The target was Blc, a bacterial outer membrane lipoprotein of the lipocalin family.

Target sequence: MRLRYWLTRATALLGVFLLNGCTQVPEGVTPVSPFQLQSYLGRWYEVARLDHSFEKGLTEVTATYSRREDGGVKVINRGWNNEKNKWKEAIGKAYFLGSENVGSLKVSFFGPFYGGYHIAKLDSDYQMALIVGPSKDYAWILSRQKHPTQTQCDVYFKAAQQLGINQEQWIQVQPCR

Starting binder, a 73-residue minibinder: MERLYELLLELADNANDPEKAFEIYKEIMEEFPGNTAYGIAYVLMDDDVSEERKEALKKALAYVAERYPEYIQ

Folding the sequences together gives this model.
């Protein structure tokens, strides 16, 4: 009689859940899989973000990803501050929370202080992405093109709406064509 | 997010009072679990925050991370 199989599964699931609170995937978000980091590297334009003071007043917002020597991802976030007439930049590091085949990471901009970075939708050709942070209050729509078509943007606004993020919540940084 | 930003600035202003700094950090973790990384980035990018205050924030955060690692992630 082999009953030990069931006990092992139950114990492992409970322990993992209790330890991952700060970087856990928000309810209703399923990070993309398969994910190929090499195809995700390079520059992304921020098409839209949710309203919060984190990026308030910034335009020309980009995120640039490259490999780190330690196996992580270097993050360079840039934005133009129109009121101050200067560029602003944050440099961070990111690591996968699990397999590199799953688009679920943690990001830090200082020391060991991490937040979640979960890719909820991604084109098969890596042209657009929907990212959800530590909660659904933190979300971004990214594009390889500065001005994706309105049809492409609407696909992503619809996907976000299915997660409970209504279109009126978005601040569009870049107009869609 | 305004409150997270304000708490991070208060943390910076108390960088030389370890007990107070830790109490402020605990409040951040209770109210904004998982959001600290993005709030830190915002403060460090904000030109209206002096370089002295940015360095004070880093000092306070480094203290918390070294002294209270069980409260980090």
């Amino acid at each position: 009689m082999r009953l030990r199989y069931w006990l092992t599964r139950a114990t492992a699931l409970l322990g993992v859940f209790l330890l991952n609170g700060c970087t856990q995937v928000p309810e209703g978000v399923t990070p993309v899989s398969p994910f190929q980091l090499q195809s995700y590297l390079g520059r992304w334009y921020e098409v839209a973000r949710l309203d919060h003071s984190f990026e308030k007043g910034l335009t020309e917002v980009t995120a640039t990803y490259s490999r780190r020597e330690d196996g992580g991802v270097k993050v360079i976030n840039r934005g133009w501050n129109n009121e101050k007439n200067k560029w602003k930049e944050a440099i961070g590091k990111a690591y996968f929370l699990g397999s590199e085949n799953v688009g679920s990471l943690k990001v830090s901009f200082f020391g060991p202080f991490y937040g979640g970075y979960h890719i909820a939708k991604l084109d098969s050709d890596y042209q657009m992405a929907l990212i959800v942070g530590p909660s659904k209050d933190y979300a971004w729509i990214l594009s390889r093109q500065k001005h994706p078509t309105q049809t492409q943007c609407d696909v992503y606004f619809k996907a976000a709406q299915q997660l409970g993020i209504n279109q009126e919540q978005w601040i569009q940084v870049q107009p869609c064509r | 997010m305004e409150r997270l930003y304000e708490l991070l600035l208060e943390l910076a202003d108390n960088a030389n009072d370890p007990e107070k700094a830790f109490e402020i950090y605990k409040e951040i973790m209770e109210e904004f679990p998982g959001n600290t990384a993005y709030g830190i980035a915002y403060v460090l990018m904000d030109d209206d925050v002096s370089e002295e205050r940015k360095e004070a924030l880093k000092k306070a955060l480094a203290y918390v991370a070294e002294r209270y690692p069980e409260y980090i992630q």

The site combined β-strands of the target with loops rich in aromatic residues, among them F54, F109, F110, F113 and Y138, and had lysines K84, K86 and K88 along one edge. The binder met it mainly with its third and fourth helices. All structures and outcomes here were computed, and none was confirmed by experiment. Each mutant was compared with its parent, the best design up to that point.

The first mutant was Y42N + M45Q, both in helix 3. Y42 had rested on target F54, while M45 lay against target K88, E89 and A90, with a backbone hydrogen bond to K88. The mutant ranked level with the parent and was not kept. N42 still touched F54, and Q45 kept the bond to K88 and added one to the E89 backbone. Polar amides appeared acceptable at both positions, perhaps because hydrogen bonding offset the lost nonpolar surface.

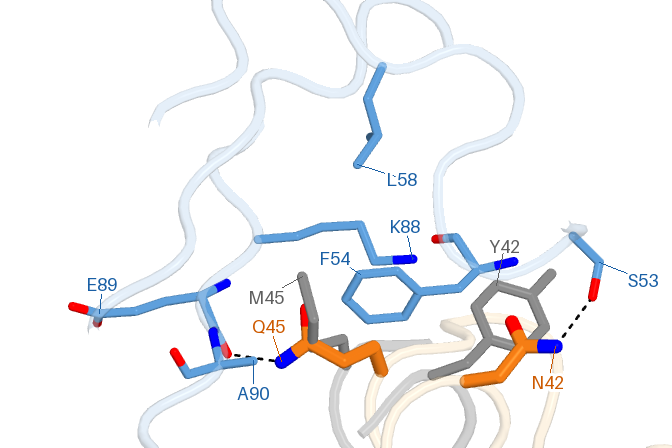
M45Q and Y42N are shown near target F54, K88, E89 and A90, with old side chains in gray, new ones in orange and target residues in blue. These views use one predicted model apiece and draw its polar contacts as dashes; some don't hold up in repeat predictions, and the text doesn't count them.

L4W + D46E lengthened two side chains at the margins, where L4 had grazed target Y138 and D46 had grazed target K88. Predicted binding was essentially unchanged, and the parent stayed. W4 leaned on target S53 and F54 and hydrogen-bonded to S53, while E46 formed a salt bridge with K88. The pose also shifted, and binder M1 left Y138, so gains and losses may have cancelled.

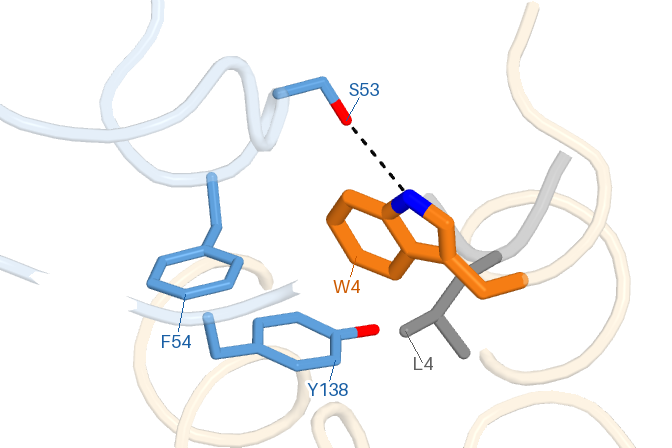
L4W is shown with target S53, F54 and Y138.

K58E + L61F altered helix 4, where K58 had lain against target F110 and L61 against both F110 and F113. This mutant ranked far lower. The new residues kept the same partners, so the contacts alone did not explain the drop. A rigid phenyl ring may have fitted less well than leucine, or the charge reversal at binder position 58 may have been costly.

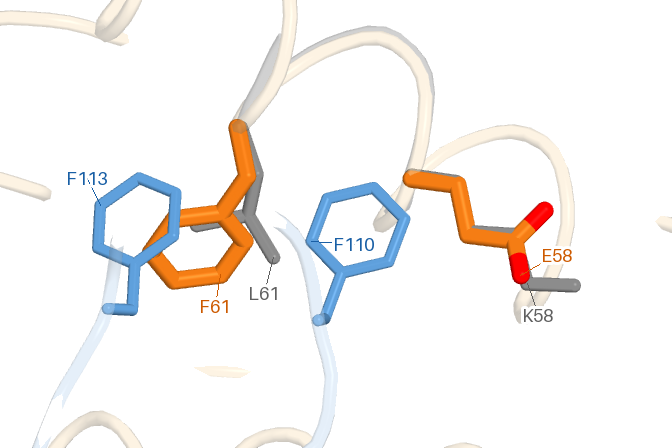
L61F and K58E are shown with target F110 and F113, the old binder laid onto the new pose.

In A41Y + I72V, the small A41 had touched target F109, and I72, in the binder's tail, had sat on target P112 and F113. The pair performed like the parent in silico and was set aside. Y41 reached further, to target E55, N77 and A90, and hydrogen-bonded to E55, while V72 kept the isoleucine's partners. There was evidently room for tyrosine, although binder Y38 lost its contact with F109, which may have offset any benefit.

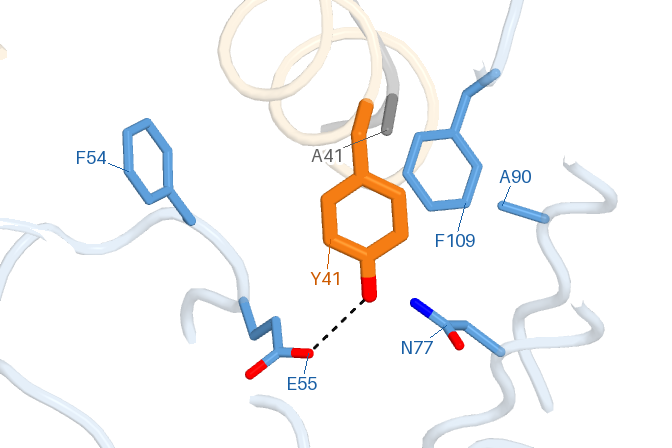
A41Y is shown among target F54, E55, N77, A90 and F109.

N35K + L61R placed positive charges where N35 had contacted target P134 and Y138, and L61 the target's F110 and F113. The mutant was predicted to bind far more weakly. No reliable pose emerged, so its contacts could not be read. Burying arginine's charge against phenylalanines was a plausible cause, though the lysine could have contributed.

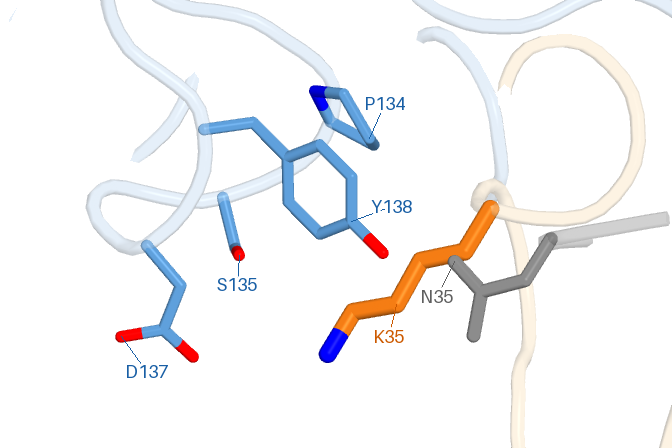
N35K is shown near target P134, S135, D137 and Y138.

L44I + D46L changed residues that had only brushed the target, L44 at F109 and D46 at K88. The ranking hardly moved, and neither substitution was retained. Both new side chains stayed at the fringe, where a change in shape or charge probably had little to act on.

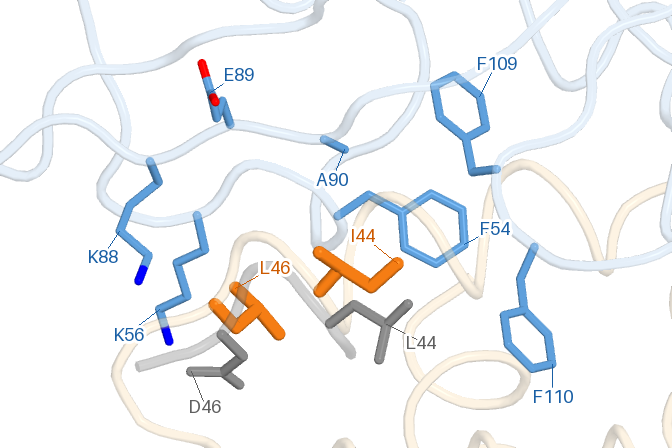
L44I and D46L are shown with nearby target residues, including K88, E89, F109 and F110.

Y42Q + L61H replaced the tyrosine on target F54 and the leucine on target F110 and F113. It underperformed by a wide margin in silico, and the binder could not be placed with confidence. Since another amide, asparagine, had been tolerated at position 42, suspicion fell more on histidine, a polar ring facing a nonpolar patch.

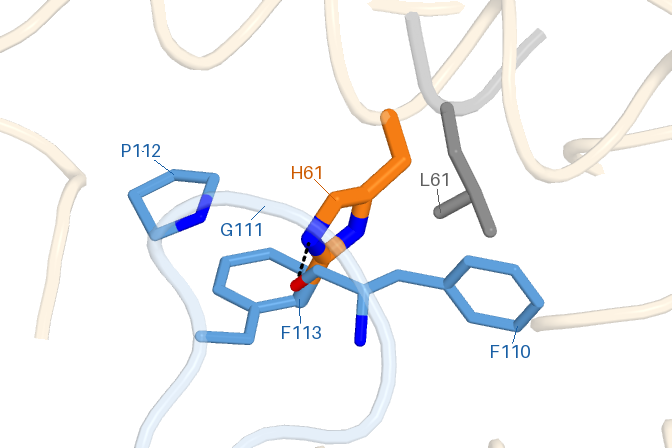
L61H is shown beside target F110, G111, P112 and F113.

Next came T36M + D47E. T36 had made only slight contact with target F113, and D47, in the loop after helix 3, had formed a salt bridge with target K86. The mutant ranked about the same, leaving the parent in place. M36 settled onto F113, but E47 lost the salt bridge and merely skimmed the lysine-rich edge. A small gain may have balanced a small loss, or neither may have mattered much.

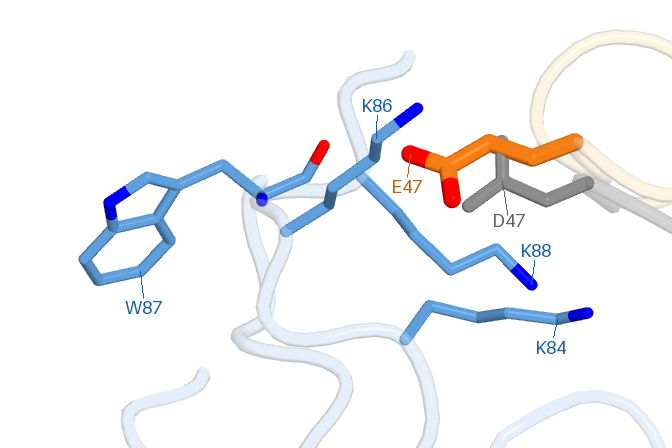
D47E is shown with target K84, K86, W87 and K88.

A41Y + Y42N + Q73M changed the residues on target F109 and F54, along with the terminal glutamine, which had loosely touched several target residues, including C22 and P112. This mutant was predicted to bind more tightly and became the parent. Y41 spread across target F54, E55, N77, A90 and F109 and hydrogen-bonded to E55. N42 stayed on F54, and M73 rested against C22. Both helix substitutions had appeared in neutral mutants, so the gain may have come from the methionine or from the combination, with a smaller residue at 42 making room for a larger one at 41.

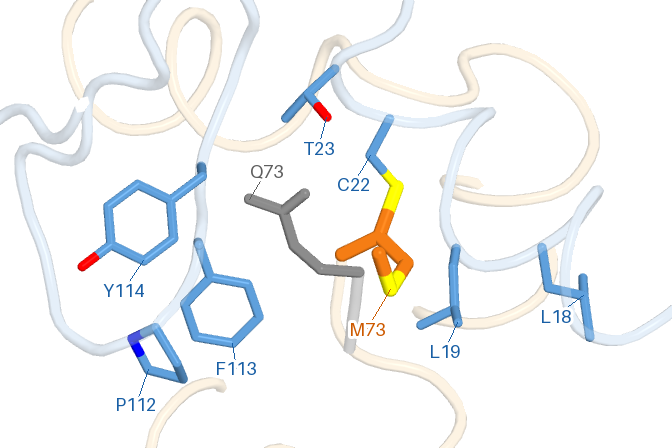
Q73M is shown near target L19, C22, T23, P112 and Y114.

P33A + N42F + M73V was built on that parent, in which P33 had no steady target contact, N42 touched target F54 and M73 touched target C22. It ranked lower and was dropped. F42 reached target H52, F54 and Y138, V73 stayed on C22, and A33 grazed it. However, binder Y41 no longer packed against E55, and binder T36 and D47 lost packing on F113 and K86. A second large ring beside Y41 may have unsettled the helix, though the substitutions were not tested separately.

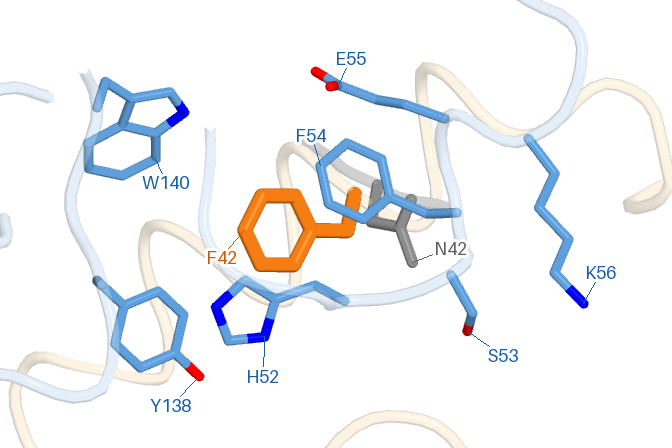
N42F is shown among target H52, F54, E55, Y138 and W140.

E2S + T36I paired a residue with no steady target contact and a threonine that, in this parent, lay on target F113. The mutant outperformed the parent in silico, and both substitutions were carried forward. I36 stayed on F113, S2 remained away from the target, and binder N42 gained a hydrogen bond to the backbone of target H52. Isoleucine keeps threonine's branched shape without its hydroxyl, which should suit a phenyl ring. Still, methionine here had brought no gain in an earlier pairing, and an indirect effect of E2S could not be excluded.

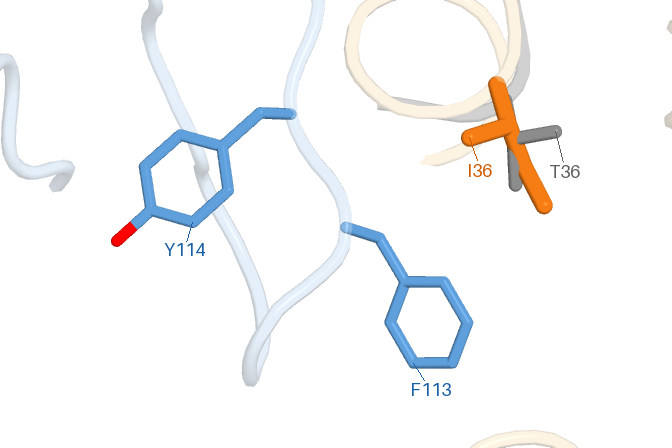
T36I is shown with target F113 and Y114.

S2L + L61V + M73V changed the free-standing S2, the leucine on target F110 and F113, and a methionine that now only brushed target P112. Predicted binding was much weaker. V61 still touched both phenylalanines, L2 found no partner, and V73 grazed target N20. Elsewhere, binder Y41 lost N77 and binder N42 lost its bond to H52. Valine is shorter than leucine and less favorable in a helix, so being nonpolar was perhaps not enough at position 61.

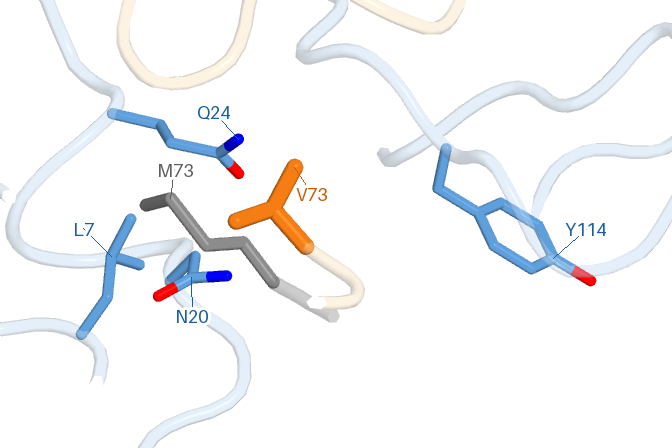
M73V is shown near target L7, N20, Q24 and Y114, the old binder laid onto the new pose.

In L4Q + D47S, L4 had lightly touched target Y138, while D47 had hydrogen-bonded to target N81, lain against K84 and formed salt bridges with K86 and K88. The mutant ranked alongside the parent and was not adopted. Q4 remained marginal, and S47 kept the N81 bond and the K84 contact without the salt bridges. Those charge pairs probably contributed little, as is common where water competes for them.

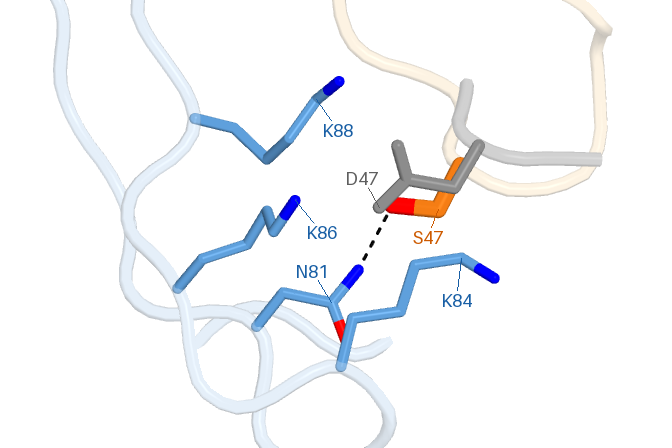
D47S is shown with target N81, K84, K86 and K88.

Y38P + N42R struck the middle of helix 3. Y38 had packed against target G115, P134, Y138 and W140 and hydrogen-bonded to the G116 backbone, and N42 had bonded to the backbone of target H52 and F54. The pair underperformed in silico. P38 retained only P134 and Y138, while R42 lay on H52 and F54 and hydrogen-bonded to H52. Proline could not reproduce tyrosine's reach or hydroxyl and may have distorted the helix, although arginine may have shared the blame.

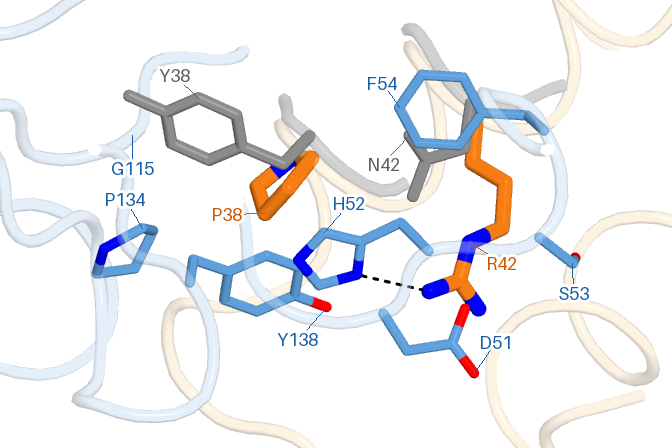
Y38P and N42R are shown with target H52, F54, G115, P134 and Y138.

Y41V + L44I + A65G replaced the tyrosine spanning target E55, N77, A90 and F109, a leucine grazing target K88 and F109, and an alanine seated on target P112 and F113. The mutant ranked lower. V41 touched only F54 and F109, losing the E55 hydrogen bond, I44 met target F110, and G65 barely reached F113. As L44I had been tolerated before, the lost packing at 41 or 65 was the likelier cause, and glycine may also have loosened helix 4.

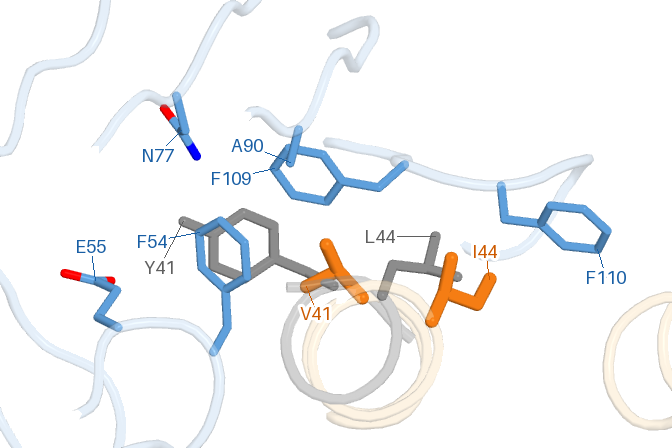
Y41V and L44I are shown among target F54, E55, N77, A90, F109 and F110.

Y5H + N16D + M73Q involved two residues without steady target contacts and the methionine brushing target P112. It made no appreciable difference to predicted binding, and the parent stood. H5 and D16 stayed clear of the target, and Q73 skimmed P112 and Y114. That glutamine could return so easily suggested that M73 had not been the main source of the earlier gain.

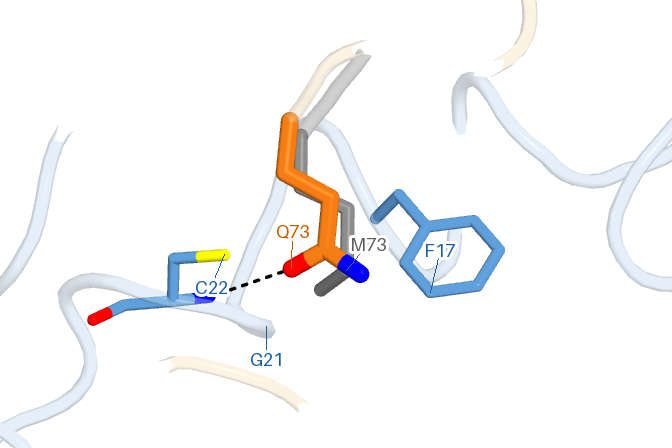
M73Q is shown near target F17, G21 and C22, the old binder laid onto the new pose.

Y5L + L61N combined a position that made no steady contact with the leucine on target F110 and F113. The mutant ranked far below the parent. L5 found no partner and N61 still touched both rings, while binder N42 lost its bond to H52. That bond had also vanished in the preceding neutral mutant, where position 5 had tolerated change. The likelier cause was therefore asparagine, close to leucine in size but polar.

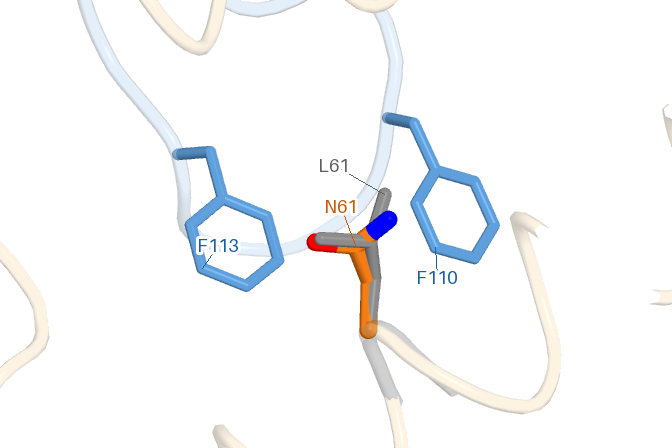
L61N is shown with target F110 and F113, the old binder laid onto the new pose.

N35G + D47V removed the asparagine lying on target P134 and Y138 and the aspartate that bonded to target N81 and paired with K86 and K88. The mutant was predicted to bind more tightly, and both substitutions were kept. G35 only grazed its former partners. V47 packed against N81, K84 and K88, and binder M45 gained target R78. Lysine has a long hydrocarbon stem, which valine may have exploited without the cost of stripping water from a charge. Glycine may instead have let helix 3 settle better, and the two effects could not be separated.

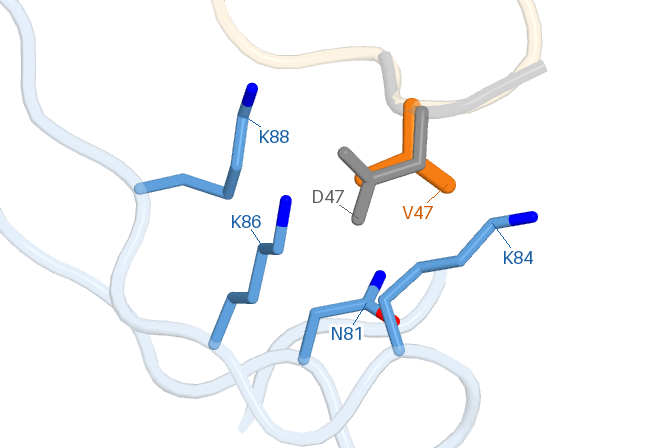
D47V is shown with target N81, K84, K86 and K88.

This was the best design overall. It carried E2S + N35G + T36I + A41Y + Y42N + D47V + Q73M and ranked far higher than the start, with a confidently predicted interface.

Final sequence: MSRLYELLLELADNANDPEKAFEIYKEIMEEFPGGIAYGIYNVLMDVDVSEERKEALKKALAYVAERYPEYIM

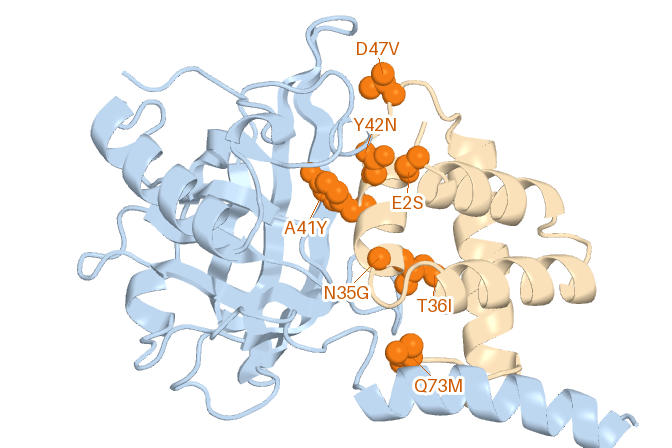
The whole final complex is shown with the target in pale blue, the binder in pale orange and the side chains that differ from the start as orange spheres.

For this target, the predictions favored a nonpolar surface over its F110, P112 and F113, supplied by binder Y25, I36, I40, L61, A65 and I72. Leucine at 61 appeared especially important: every mutant with an aromatic, charged, polar or shorter residue there ranked far lower, though each carried other substitutions too. Along helix 3, the predictions favored tyrosine at 38, reaching target P134, Y138, W140 and the G116 backbone, and tyrosine at 41, covering target F109 and bonding to E55. Beside them, a small asparagine at 42 could hydrogen-bond to the target backbone around F54, and M45 lay along the strand at K88 to A90. Valine at 47, paired with glycine at 35, was preferred to an acid facing the target's lysines.

Beyond replacing L61, the predictions argued against proline at 38, against shrinking 41 and 65 together, and against bulky residues at 42 next to Y41. Changes at binder positions 4, 5, 16 and 46, including an added salt bridge at the rim, brought no predicted gain.